# Replacements at the Interface with Fibulin C-terminal Ig-like Domain-containing Protein

The target is Fibulin C-terminal Ig-like domain-containing protein, from Osteoglossocephalai.

Target sequence: MSRRRCERISCPNFMDCQNSPLRITYYQLSFQTNILIPAQIFRIGPSPAYSGDNIIISITRGNEENYFSTRKLNAFTGAVYLQRQVREPRDFLIDVEMKLLRQGTFTTFLARIYVFITTHSL

Starting binder, the first baseline: QEPEAELIDRRYKEIDGVLYLVETYRLGKDFYKVILTNVKTGLKVRIWTRNLENVFNFGIIPIVQ

Modelled complex:
């Protein structure tokens, strides 16, 4: 890929990022096309975790082709996997939602993740 | 176009057993970029948020092997 993919060290749409709801955090992740499947690409959970915490993790947007899956690793940590081989360079934008139950209250956190699959060294 | 970033914090932090260099930049009022660098592998995760607690209390990124 060209230098332009490397130039994505900025938020891809800065005005959207700057004006986003406070609950949304943007992540940029990059992987090579030859990554071994299944690959754990992202983890989310409270840090620190407190006794009694419990999470629910799901992908709420951007996974219509089932390239990704989730797994709850324990009460405190969920993981996202790339589960299908991506043979050509490709970008994904997915929403990963974590609901955290803490002291009887749910709080919802949304990770909006740009996943760049490339043939170039990172 | 992203404005010139001002570095406001640089420290090491262990997150979920992995040591990161954590560089926090201010991009504007209530808007930040955080770059996590895995010290062992050099791999980077770039993060944009209006709420820094979302990064440090949530959103742990593992190293992909």
């Amino acid at each position: 890929m060209s230098r332009r993919r490397c130039e994505r060290i900025s938020c891809p749409n800065f005005m959207d990022c700057q004006n986003s709801p406070l609950r949304i955090t943007y992540y940029q992740l990059s992987f090579q096309t030859n990554i071994l499947i299944p690959a754990q690409i992202f983890r989310i959970g409270p840090s620190p975790a407190y006794s009694g915490d419990n999470i629910i993790i799901s992908i709420t947007r951007g996974n219509e082709e089932n390239y990704f899956s989730t797994r709850k690793l324990n009460a405190f940590t969920g993981a996202v996997y790339l589960q299908r081989q991506v043979r050509e360079p490709r970008d994904f934008l997915i929403d990963v939602e974590m609901k955290l139950l803490r002291q009887g209250t749910f709080t919802t956190f949304l990770a909006r993740i740009y996943v760049f699959i490339t043939t170039h060294s990172l | 176009q992203e404005p010139e970033a001002e570095l406001i914090d640089r420290r090491y932090k262990e997150i979920d057993g992995v040591l990161y260099l954590v560089e926090t930049y201010r991009l504007g009022k209530d808007f930040y970029k955080v770059i996590l660098t895995n010290v062992k592998t050099g791999l980077k995760v770039r993060i944009w948020t209006r709420n820094l607690e979302n990064v440090f209390n949530f959103g742990i990124i593992p190293i992909v092997q």

Every structure and every binding effect below is computed, not measured, and any of them may be mistaken.

## 1. Phe56 to Trp

Compare the Phe56 to Trp candidate with the baseline: which binds the target more tightly?

**Prediction:** Neither; the two look equivalent, and the baseline stays as it is. Binder residue 56 lies in helix 1, where Phe56 only grazes the target's Ser47, and Trp56 does no more. Elsewhere, binder Phe58 gains a backbone-to-backbone hydrogen bond with target Gly45 but loses its packing against Pro46, and binder Asn54 loses its hydrogen bond to Thr25. A larger aromatic ring probably has little to offer at a position with so little contact.

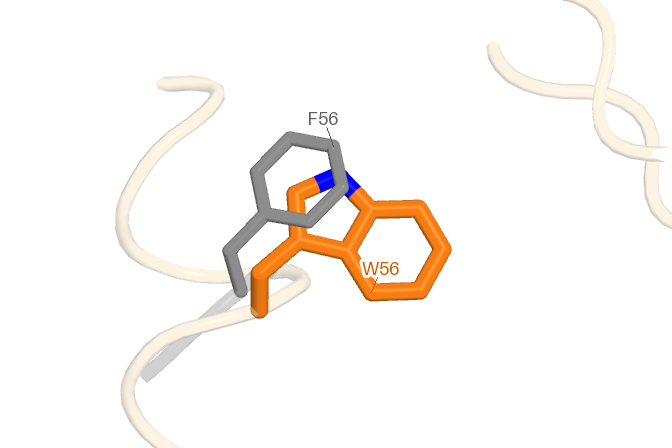
Close-up of Phe56 to Trp, with the old side chain in gray and the new one in orange; no target residue, which would be blue, is close enough to be drawn. In every panel, a dashed line is a polar contact in that particular model; the discussion ignores those that don't recur across predictions.

## 2. Glu2 to Arg

Would one anticipate the Glu2 to Arg candidate to bind the target less well than the baseline?

**Prediction:** No, comparable binding is anticipated, so the baseline is kept. Glu2 sits in the binder's N-terminal loop and rests against the target's Ser10 and Phe14. Arg2 lies against Ile9 instead. Around it, binder Pro3 loses Phe14 and Phe58 loses Pro46, while Trp48 gains Pro12 and Ile60 gains Phe109. Neither side chain forms a salt bridge with the target, which may be why reversing the charge matters so little.

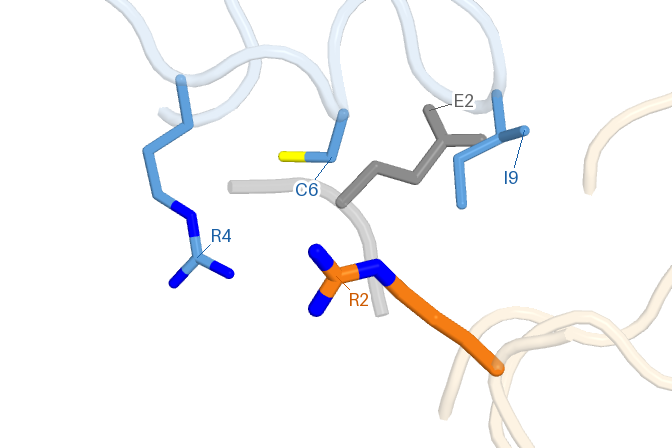
Close-up of Glu2 to Arg, with the old binder laid onto the new pose and target residues Arg4, Cys6 and Ile9 drawn.

## 3. Trp48 to Asn

Suppose Trp48 to Asn were present. Would this binder become a poorer binder of the target?

**Prediction:** Yes, a poorer one; the baseline is retained. Trp48, in strand 4 of the binder, covers the target's Ile9, Ser10, Cys11, Tyr26 and Gln28. Asn48 keeps only the backbone-to-backbone hydrogen bond with Tyr26; all the side-chain packing is gone. Binder residues Glu2, Asn54 and Phe58 each lose a contact as well, while Pro62 gains Leu29. The likely reason is size: a small polar side chain cannot replace the broad aromatic surface of tryptophan.

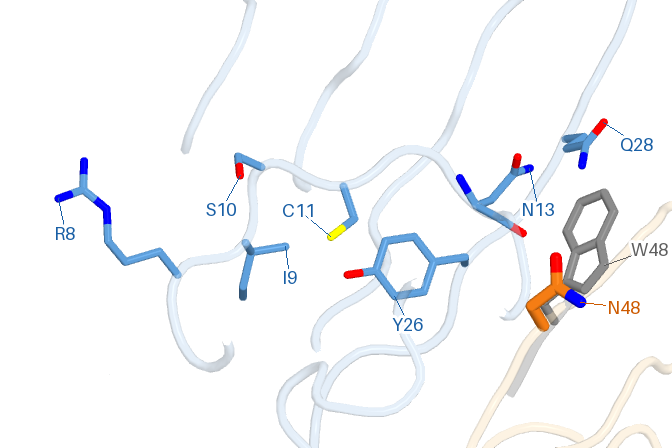
Close-up of Trp48 to Asn, with target residues Arg8, Ile9, Ser10, Cys11, Asn13, Tyr26 and Gln28 drawn.

## 4. Arg50 to Val

Is Arg50 to Val deleterious to binding of the target?

**Prediction:** Yes, severely deleterious, and the replacement is not carried forward. Arg50 is in the loop after strand 4 of the binder. Its side chain hydrogen-bonds to the backbone of the target's Ser20 and packs against Leu22. Val50 has neither contact and lies against Gln18 instead. Binder Asn54 also loses its hydrogen bond to the backbone of Leu22. Valine's side chain cannot form hydrogen bonds, so the lost polar contact probably accounts for part of the predicted drop.

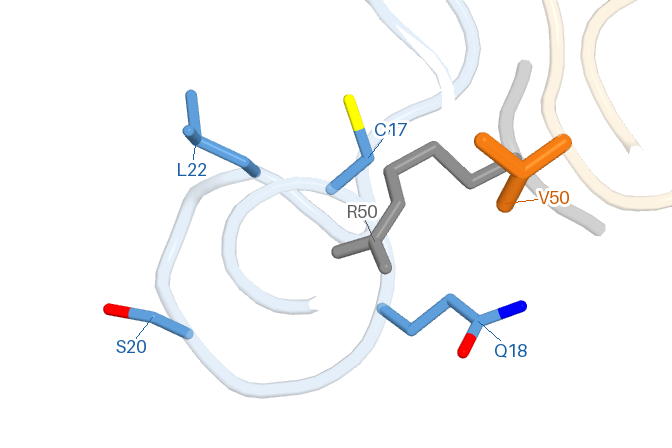
Close-up of Arg50 to Val, with target residues Cys17, Gln18, Ser20 and Leu22 drawn.

## 5. Leu27 to Gly

Compare the Leu27 to Gly candidate with the baseline: which binds the target more tightly?

**Prediction:** Neither; they come out about level, and the baseline stands. Leu27 belongs to strand 2 of the binder and has only a marginal contact with the target's Phe14. Gly27 has an equally marginal one with Ile9. Binder Glu2 loses Phe14 and Phe58 loses Pro46, while Pro62 gains Leu29. Since leucine contributes so little contact here, removing its side chain plausibly costs little.

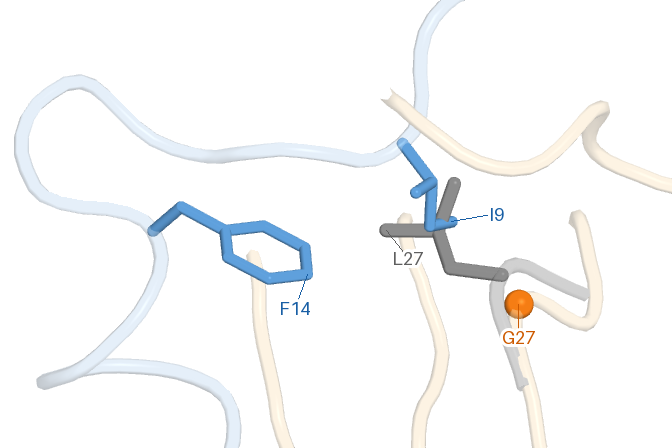
Close-up of Leu27 to Gly, with target residues Ile9 and Phe14 drawn.

## 6. Gly59 to Leu

Would one anticipate the Gly59 to Leu candidate to bind the target less well than the baseline?

**Prediction:** No; better binding is anticipated, and this candidate becomes the new baseline. Gly59, in strand 5 of the binder, lies close to the target's Tyr27, Arg43, Ile44 and Gly45 without firm contact. Leu59 packs against Ser47, and its backbone hydrogen-bonds with that of Gly45. Binder Phe58 also reaches Thr107, although Asn54 gives up hydrogen bonds to Thr25 and to the backbone of Leu22. The added side chain probably helps by filling space that glycine leaves empty.

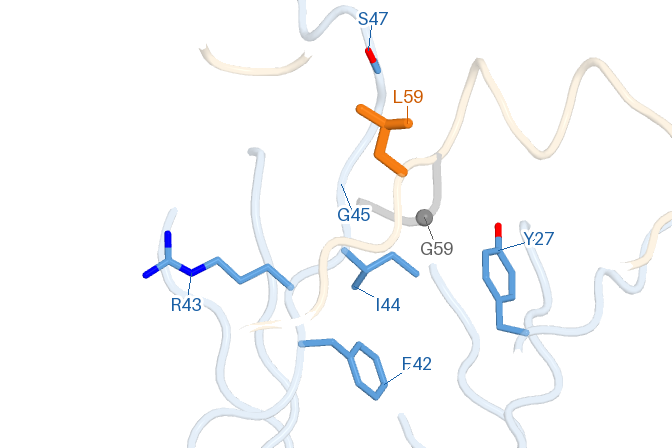
Close-up of Gly59 to Leu, with target residues Tyr27, Phe42, Arg43, Ile44, Gly45 and Ser47 drawn.

## 7. Lys44 to Glu

Suppose Lys44 to Glu were present. Would this binder become a poorer binder of the target?

**Prediction:** No, about as good as before; the baseline, now with Leu59, does not change. Lys44 is in strand 4 of the binder and has no lasting contact with the target. Glu44 comes only marginally near the target's Arg5. The charges are opposite, but the contact is probably too slight to count for much.

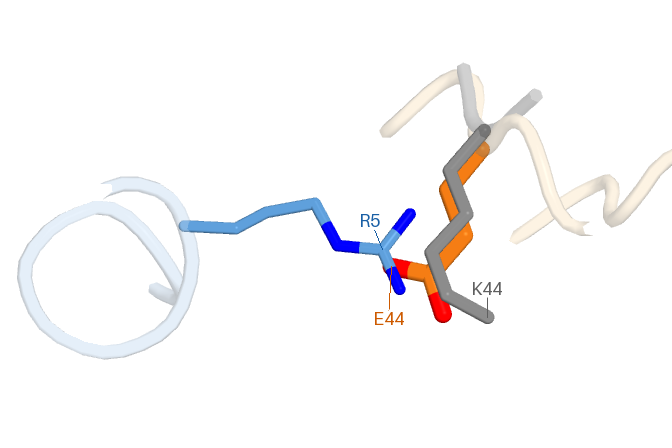
Close-up of Lys44 to Glu, with target residue Arg5 drawn.

## 8. Leu43 to Gln

Is Leu43 to Gln deleterious to binding of the target?

**Prediction:** No; it is advantageous, and the replacement joins Leu59 in the new baseline. Leu43 lies in strand 4 of the binder and has no lasting contact with the target. Gln43 makes light contact with the target's Ser30, Phe31 and Leu122, and binder Arg46 now packs against Gln28. These are small changes, and they do not fully explain the predicted gain.

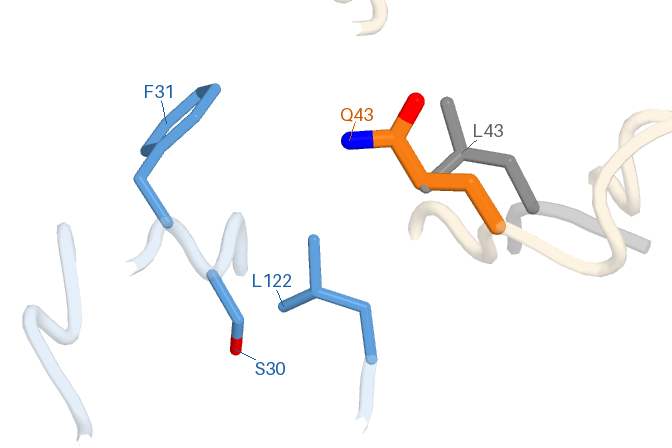
Close-up of Leu43 to Gln, with target residues Ser30, Phe31 and Leu122 drawn.

## 9. Phe58 to Trp

Compare the Phe58 to Trp candidate with the baseline: which binds the target more tightly?

**Prediction:** The baseline does, and it is kept. Phe58, in strand 5 of the binder, packs against the target's Pro46, Met98 and Phe109. Trp58 keeps all three and adds Gly45 and Leu100, yet the candidate is still expected to bind less well. Binder Ile63 loses its packing against Phe42. Perhaps the bulkier ring is accommodated only at some cost to its surroundings; the contacts at residue 58 itself show no loss.

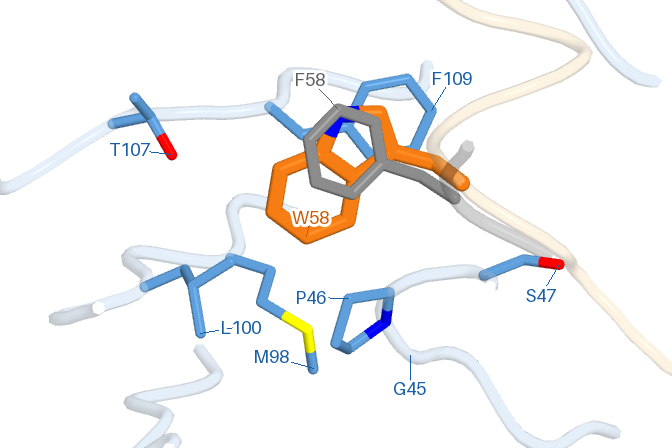
Close-up of Phe58 to Trp, with target residues Gly45, Pro46, Ser47, Met98, Leu100, Thr107 and Phe109 drawn.

## 10. Ile47 to Asn

Would one anticipate the Ile47 to Asn candidate to bind the target less well than the baseline?

**Prediction:** Yes, far weaker binding is anticipated, so the baseline remains. Ile47, in strand 4 of the binder, packs against the target's Tyr27. Asn47 still meets Tyr27 and adds Thr25. Its neighbors fare less well: binder Val45 loses Leu29 and Arg46 loses Gln28, though Asn54 gains a hydrogen bond to the backbone of Arg23. The disturbance on both sides suggests that this stretch of strand is sensitive to the side chain at its center.

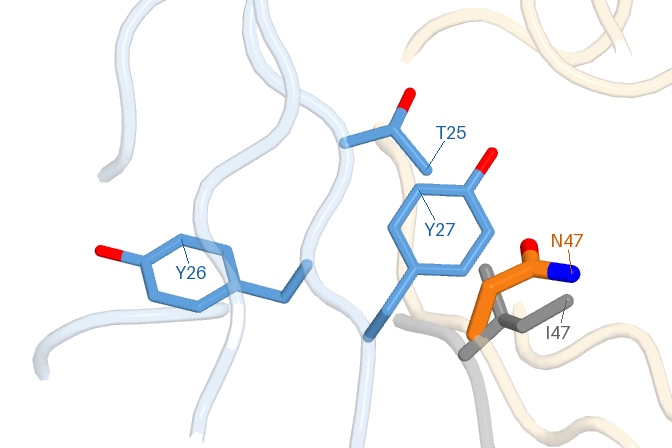
Close-up of Ile47 to Asn, with target residues Thr25, Tyr26 and Tyr27 drawn.

## 11. Arg46 to Phe

Suppose Arg46 to Phe were present. Would this binder become a poorer binder of the target?

**Prediction:** No, about as good as before, and the baseline is unchanged. Arg46 is in strand 4 of the binder. It packs against the target's Ile9 and Gln28 and shares a backbone-to-backbone hydrogen bond with Gln28. Phe46 keeps every one of these contacts. Arginine's charge has no acidic partner on the target here, so losing it probably costs little.

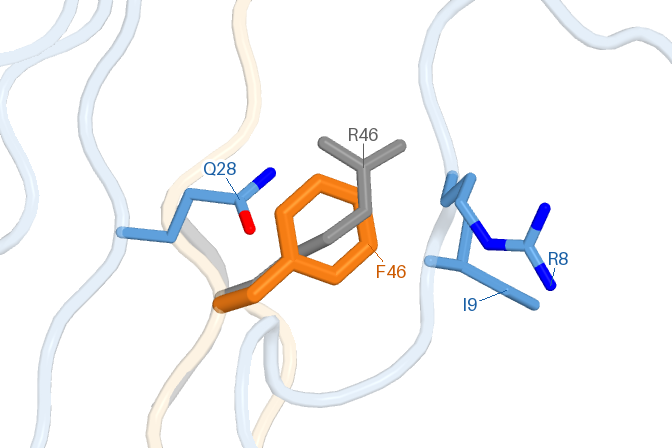
Close-up of Arg46 to Phe, with target residues Arg8, Ile9 and Gln28 drawn.

## 12. Ile47 to Leu

Is Ile47 to Leu deleterious to binding of the target?

**Prediction:** Yes, strongly deleterious; the baseline keeps Ile47. Leu47 packs against the target's Tyr27, as isoleucine does, and also against Thr25. As with Asn47, binder Val45 loses Leu29 and Arg46 loses Gln28. Glu2 also loses a hydrogen bond to the backbone of Cys11. There are gains too, among them a salt bridge from binder Asp16 to Arg43. Leucine is as nonpolar as isoleucine, so polarity alone cannot explain the sensitivity here; side-chain shape may matter.

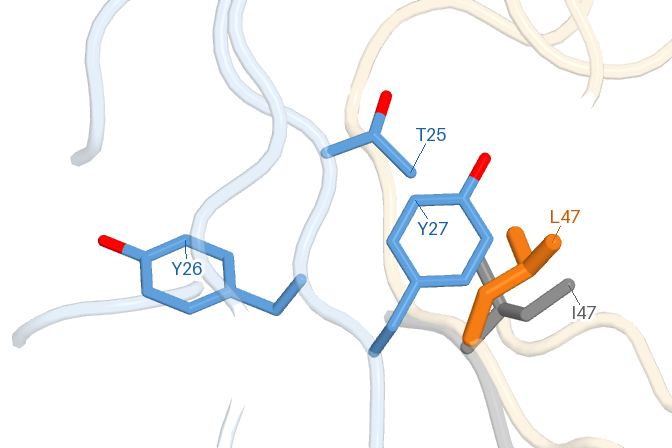
Close-up of Ile47 to Leu, with target residues Thr25, Tyr26 and Tyr27 drawn.

## 13. Asn57 to Phe

Compare the Asn57 to Phe candidate with the baseline: which binds the target more tightly?

**Prediction:** The baseline does, by a wide margin, and it stays in place. Asn57 lies in helix 1 of the binder, and its backbone hydrogen-bonds with that of the target's Ser47. Phe57 loses this bond and only skims Gly45, Pro46 and Ser47. Binder Arg46 also loses Ile9, while Asp16 gains a salt bridge with Arg43. The much larger phenylalanine may be hard to fit where the backbone needs to come close.

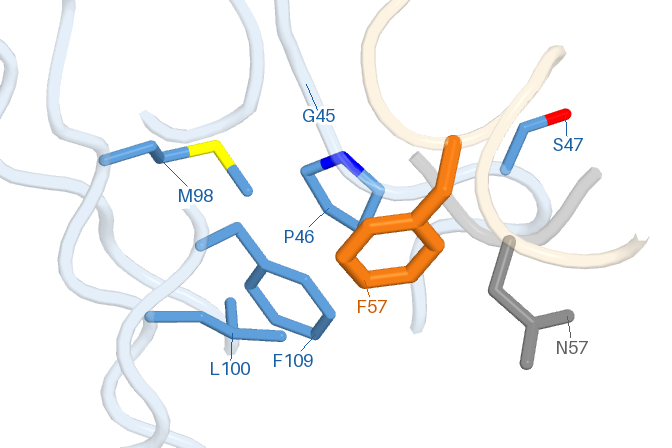
Close-up of Asn57 to Phe, with target residues Gly45, Pro46, Ser47, Met98, Leu100 and Phe109 drawn.

## 14. Phe58 to Tyr

Would one anticipate the Phe58 to Tyr candidate to bind the target less well than the baseline?

**Prediction:** No, comparable binding is anticipated, and the baseline is kept. Tyr58 holds on to the target's Met98 and Phe109 but gives up Pro46. Tyrosine has the same ring as phenylalanine with one added hydroxyl, so it is probably similar enough to fill the same role in strand 5, as the larger tryptophan is not expected to do.

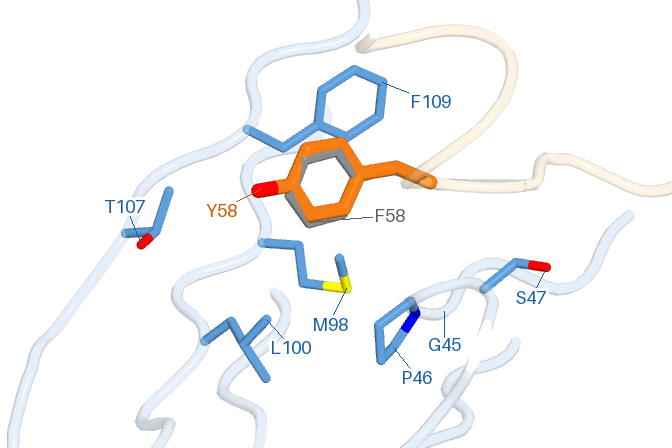
Close-up of Phe58 to Tyr, with target residues Gly45, Pro46, Ser47, Met98, Leu100, Thr107 and Phe109 drawn.

## 15. Arg46 to Leu

Suppose Arg46 to Leu were present. Would this binder become a poorer binder of the target?

**Prediction:** No, it should bind about equally well; the baseline does not move. Leu46 repeats the pattern of Phe46: packing against the target's Ile9 and Gln28 persists, as does the backbone-to-backbone hydrogen bond with Gln28. Again, the positive charge appears dispensable at this point in strand 4.

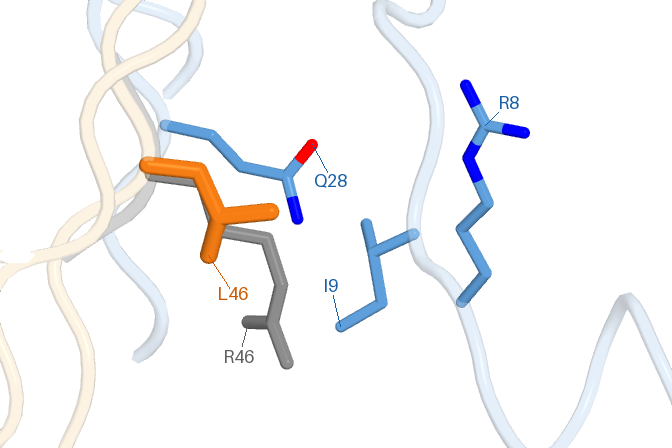
Close-up of Arg46 to Leu, with target residues Arg8, Ile9 and Gln28 drawn.

## 16. Thr49 to Gln

Is Thr49 to Gln deleterious to binding of the target?

**Prediction:** Yes, markedly deleterious, and the replacement is dropped. Thr49, at the end of strand 4 of the binder, hydrogen-bonds to the target's Thr25 and packs against it. Gln49 does both as well, so its own contacts do not explain the result. Farther off, binder Phe58 loses Pro46 and Ile63 loses Phe42, while Asp16 gains a salt bridge with Arg43. The longer side chain may be harder to accommodate, but that is only a possibility.

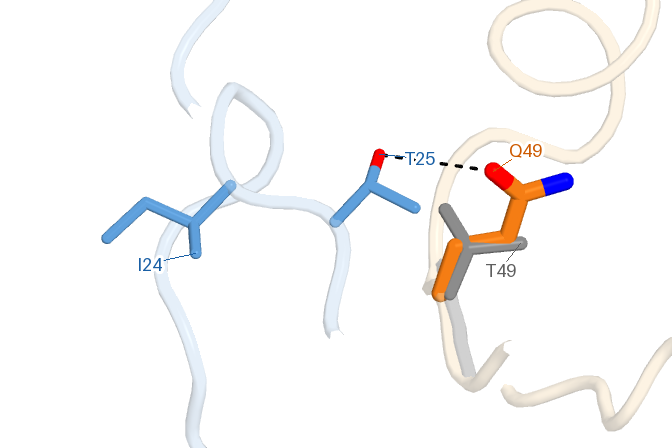
Close-up of Thr49 to Gln, with target residues Ile24 and Thr25 drawn.

## 17. Asn54 to Asp

Compare the Asn54 to Asp candidate with the baseline: which binds the target more tightly?

**Prediction:** The Asn54 to Asp candidate, which becomes the new baseline alongside Leu59 and Gln43. Asn54, in helix 1 of the binder, packs against the target's Phe109. Asp54 keeps that contact and adds a salt bridge with Arg23. Binder Glu53 also pairs with Arg23, Asn51 packs against it, and Arg50 exchanges packing on Leu22 for a hydrogen bond to its backbone. Thr49 loses its hydrogen bond to Thr25. Attraction between opposite charges is the likely source of the gain.

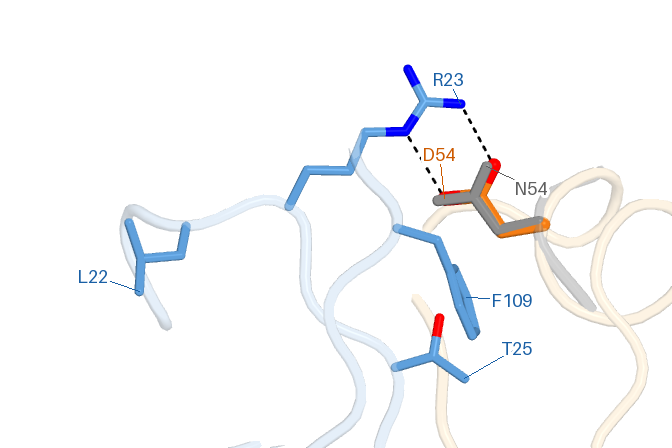
Close-up of Asn54 to Asp, with target residues Leu22, Arg23, Thr25 and Phe109 drawn.

## 18. Val45 to Leu

Would one anticipate the Val45 to Leu candidate to bind the target less well than the baseline?

**Prediction:** No, roughly equal binding is anticipated, and the baseline is retained. Val45, in strand 4 of the binder, packs against the target's Leu29. Leu45 keeps that contact and adds Tyr27, and binder Pro62 gains Leu29. Both side chains are nonpolar and suit these neighbors, which may be why the exchange changes little.

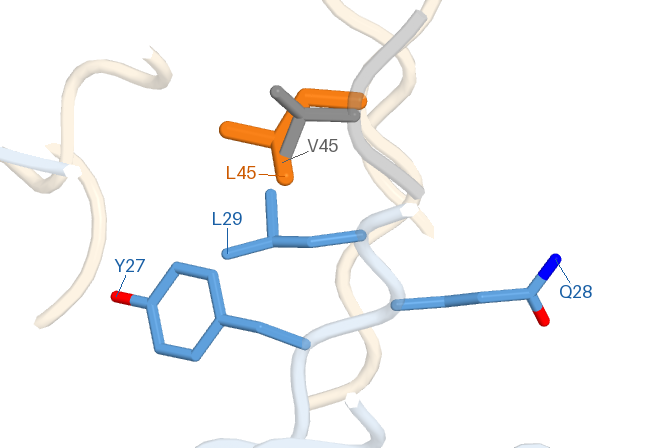
Close-up of Val45 to Leu, with target residues Tyr27, Gln28 and Leu29 drawn.

## 19. Ile61 to Val

Suppose Ile61 to Val were present. Would this binder become a poorer binder of the target?

**Prediction:** No, about as good as before; the baseline is left as it is. Ile61, in strand 5 of the binder, meets the target through a backbone-to-backbone hydrogen bond with Arg43, and Val61 preserves it. Because the contact runs through the backbone, a slightly smaller nonpolar side chain probably makes little difference.

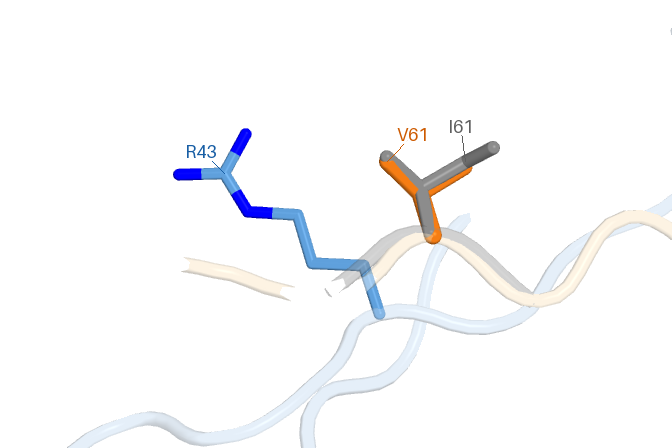
Close-up of Ile61 to Val, with target residue Arg43 drawn.

## The best design

The overall best is the candidate from section 17, which carries Leu59, Gln43 and Asp54. It is predicted to bind far better than the starting binder.

Final binder sequence: QEPEAELIDRRYKEIDGVLYLVETYRLGKDFYKVILTNVKTGQKVRIWTRNLEDVFNFLIIPIVQ

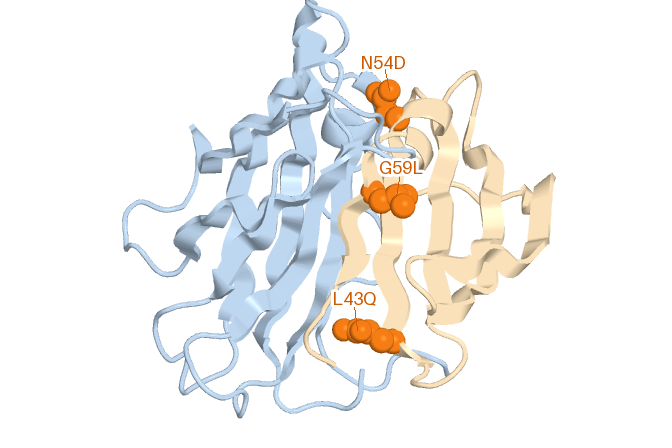
The whole final complex, with the target in pale blue, the binder in pale orange, and the side chains that differ from the start as orange spheres.

## What this target wants from a binder

The predictions favor a binder whose strand 4 lies along the target's Tyr26 to Leu29. Position 48 carries a broad aromatic, and asparagine is a poor substitute. Position 47 favors isoleucine: both asparagine and leucine are expected to be much worse, so even a nonpolar exchange is risky. Position 49 favors threonine over glutamine, for reasons the contacts leave unclear.

Beside the strand, position 50 calls for a side chain that can hydrogen-bond to the target's backbone near Ser20 and Leu22, as arginine does and valine cannot. Position 54 favors an acidic side chain facing the target's Arg23. Asparagine at 57 keeps a backbone bond with Ser47 that phenylalanine loses.

In strand 5, position 58 suits a single aromatic ring, phenylalanine or tyrosine, against Met98 and Phe109; tryptophan is predicted to be too much. Leucine at 59 is favored over glycine. Glutamine at 43 is favored over leucine, though its light contacts explain little.

Other positions look forgiving of the replacements tried: 2, 27, 44 and 56, which either touch the target lightly or form no charge pair, and 45, 46 and 61, where the main contacts survive. The predictions advise against judging by contact alone, since Trp58, Leu47 and Gln49 all keep or extend their own contacts and are still expected to bind less well. Most positions were tested with a single replacement, so these preferences are best held loosely.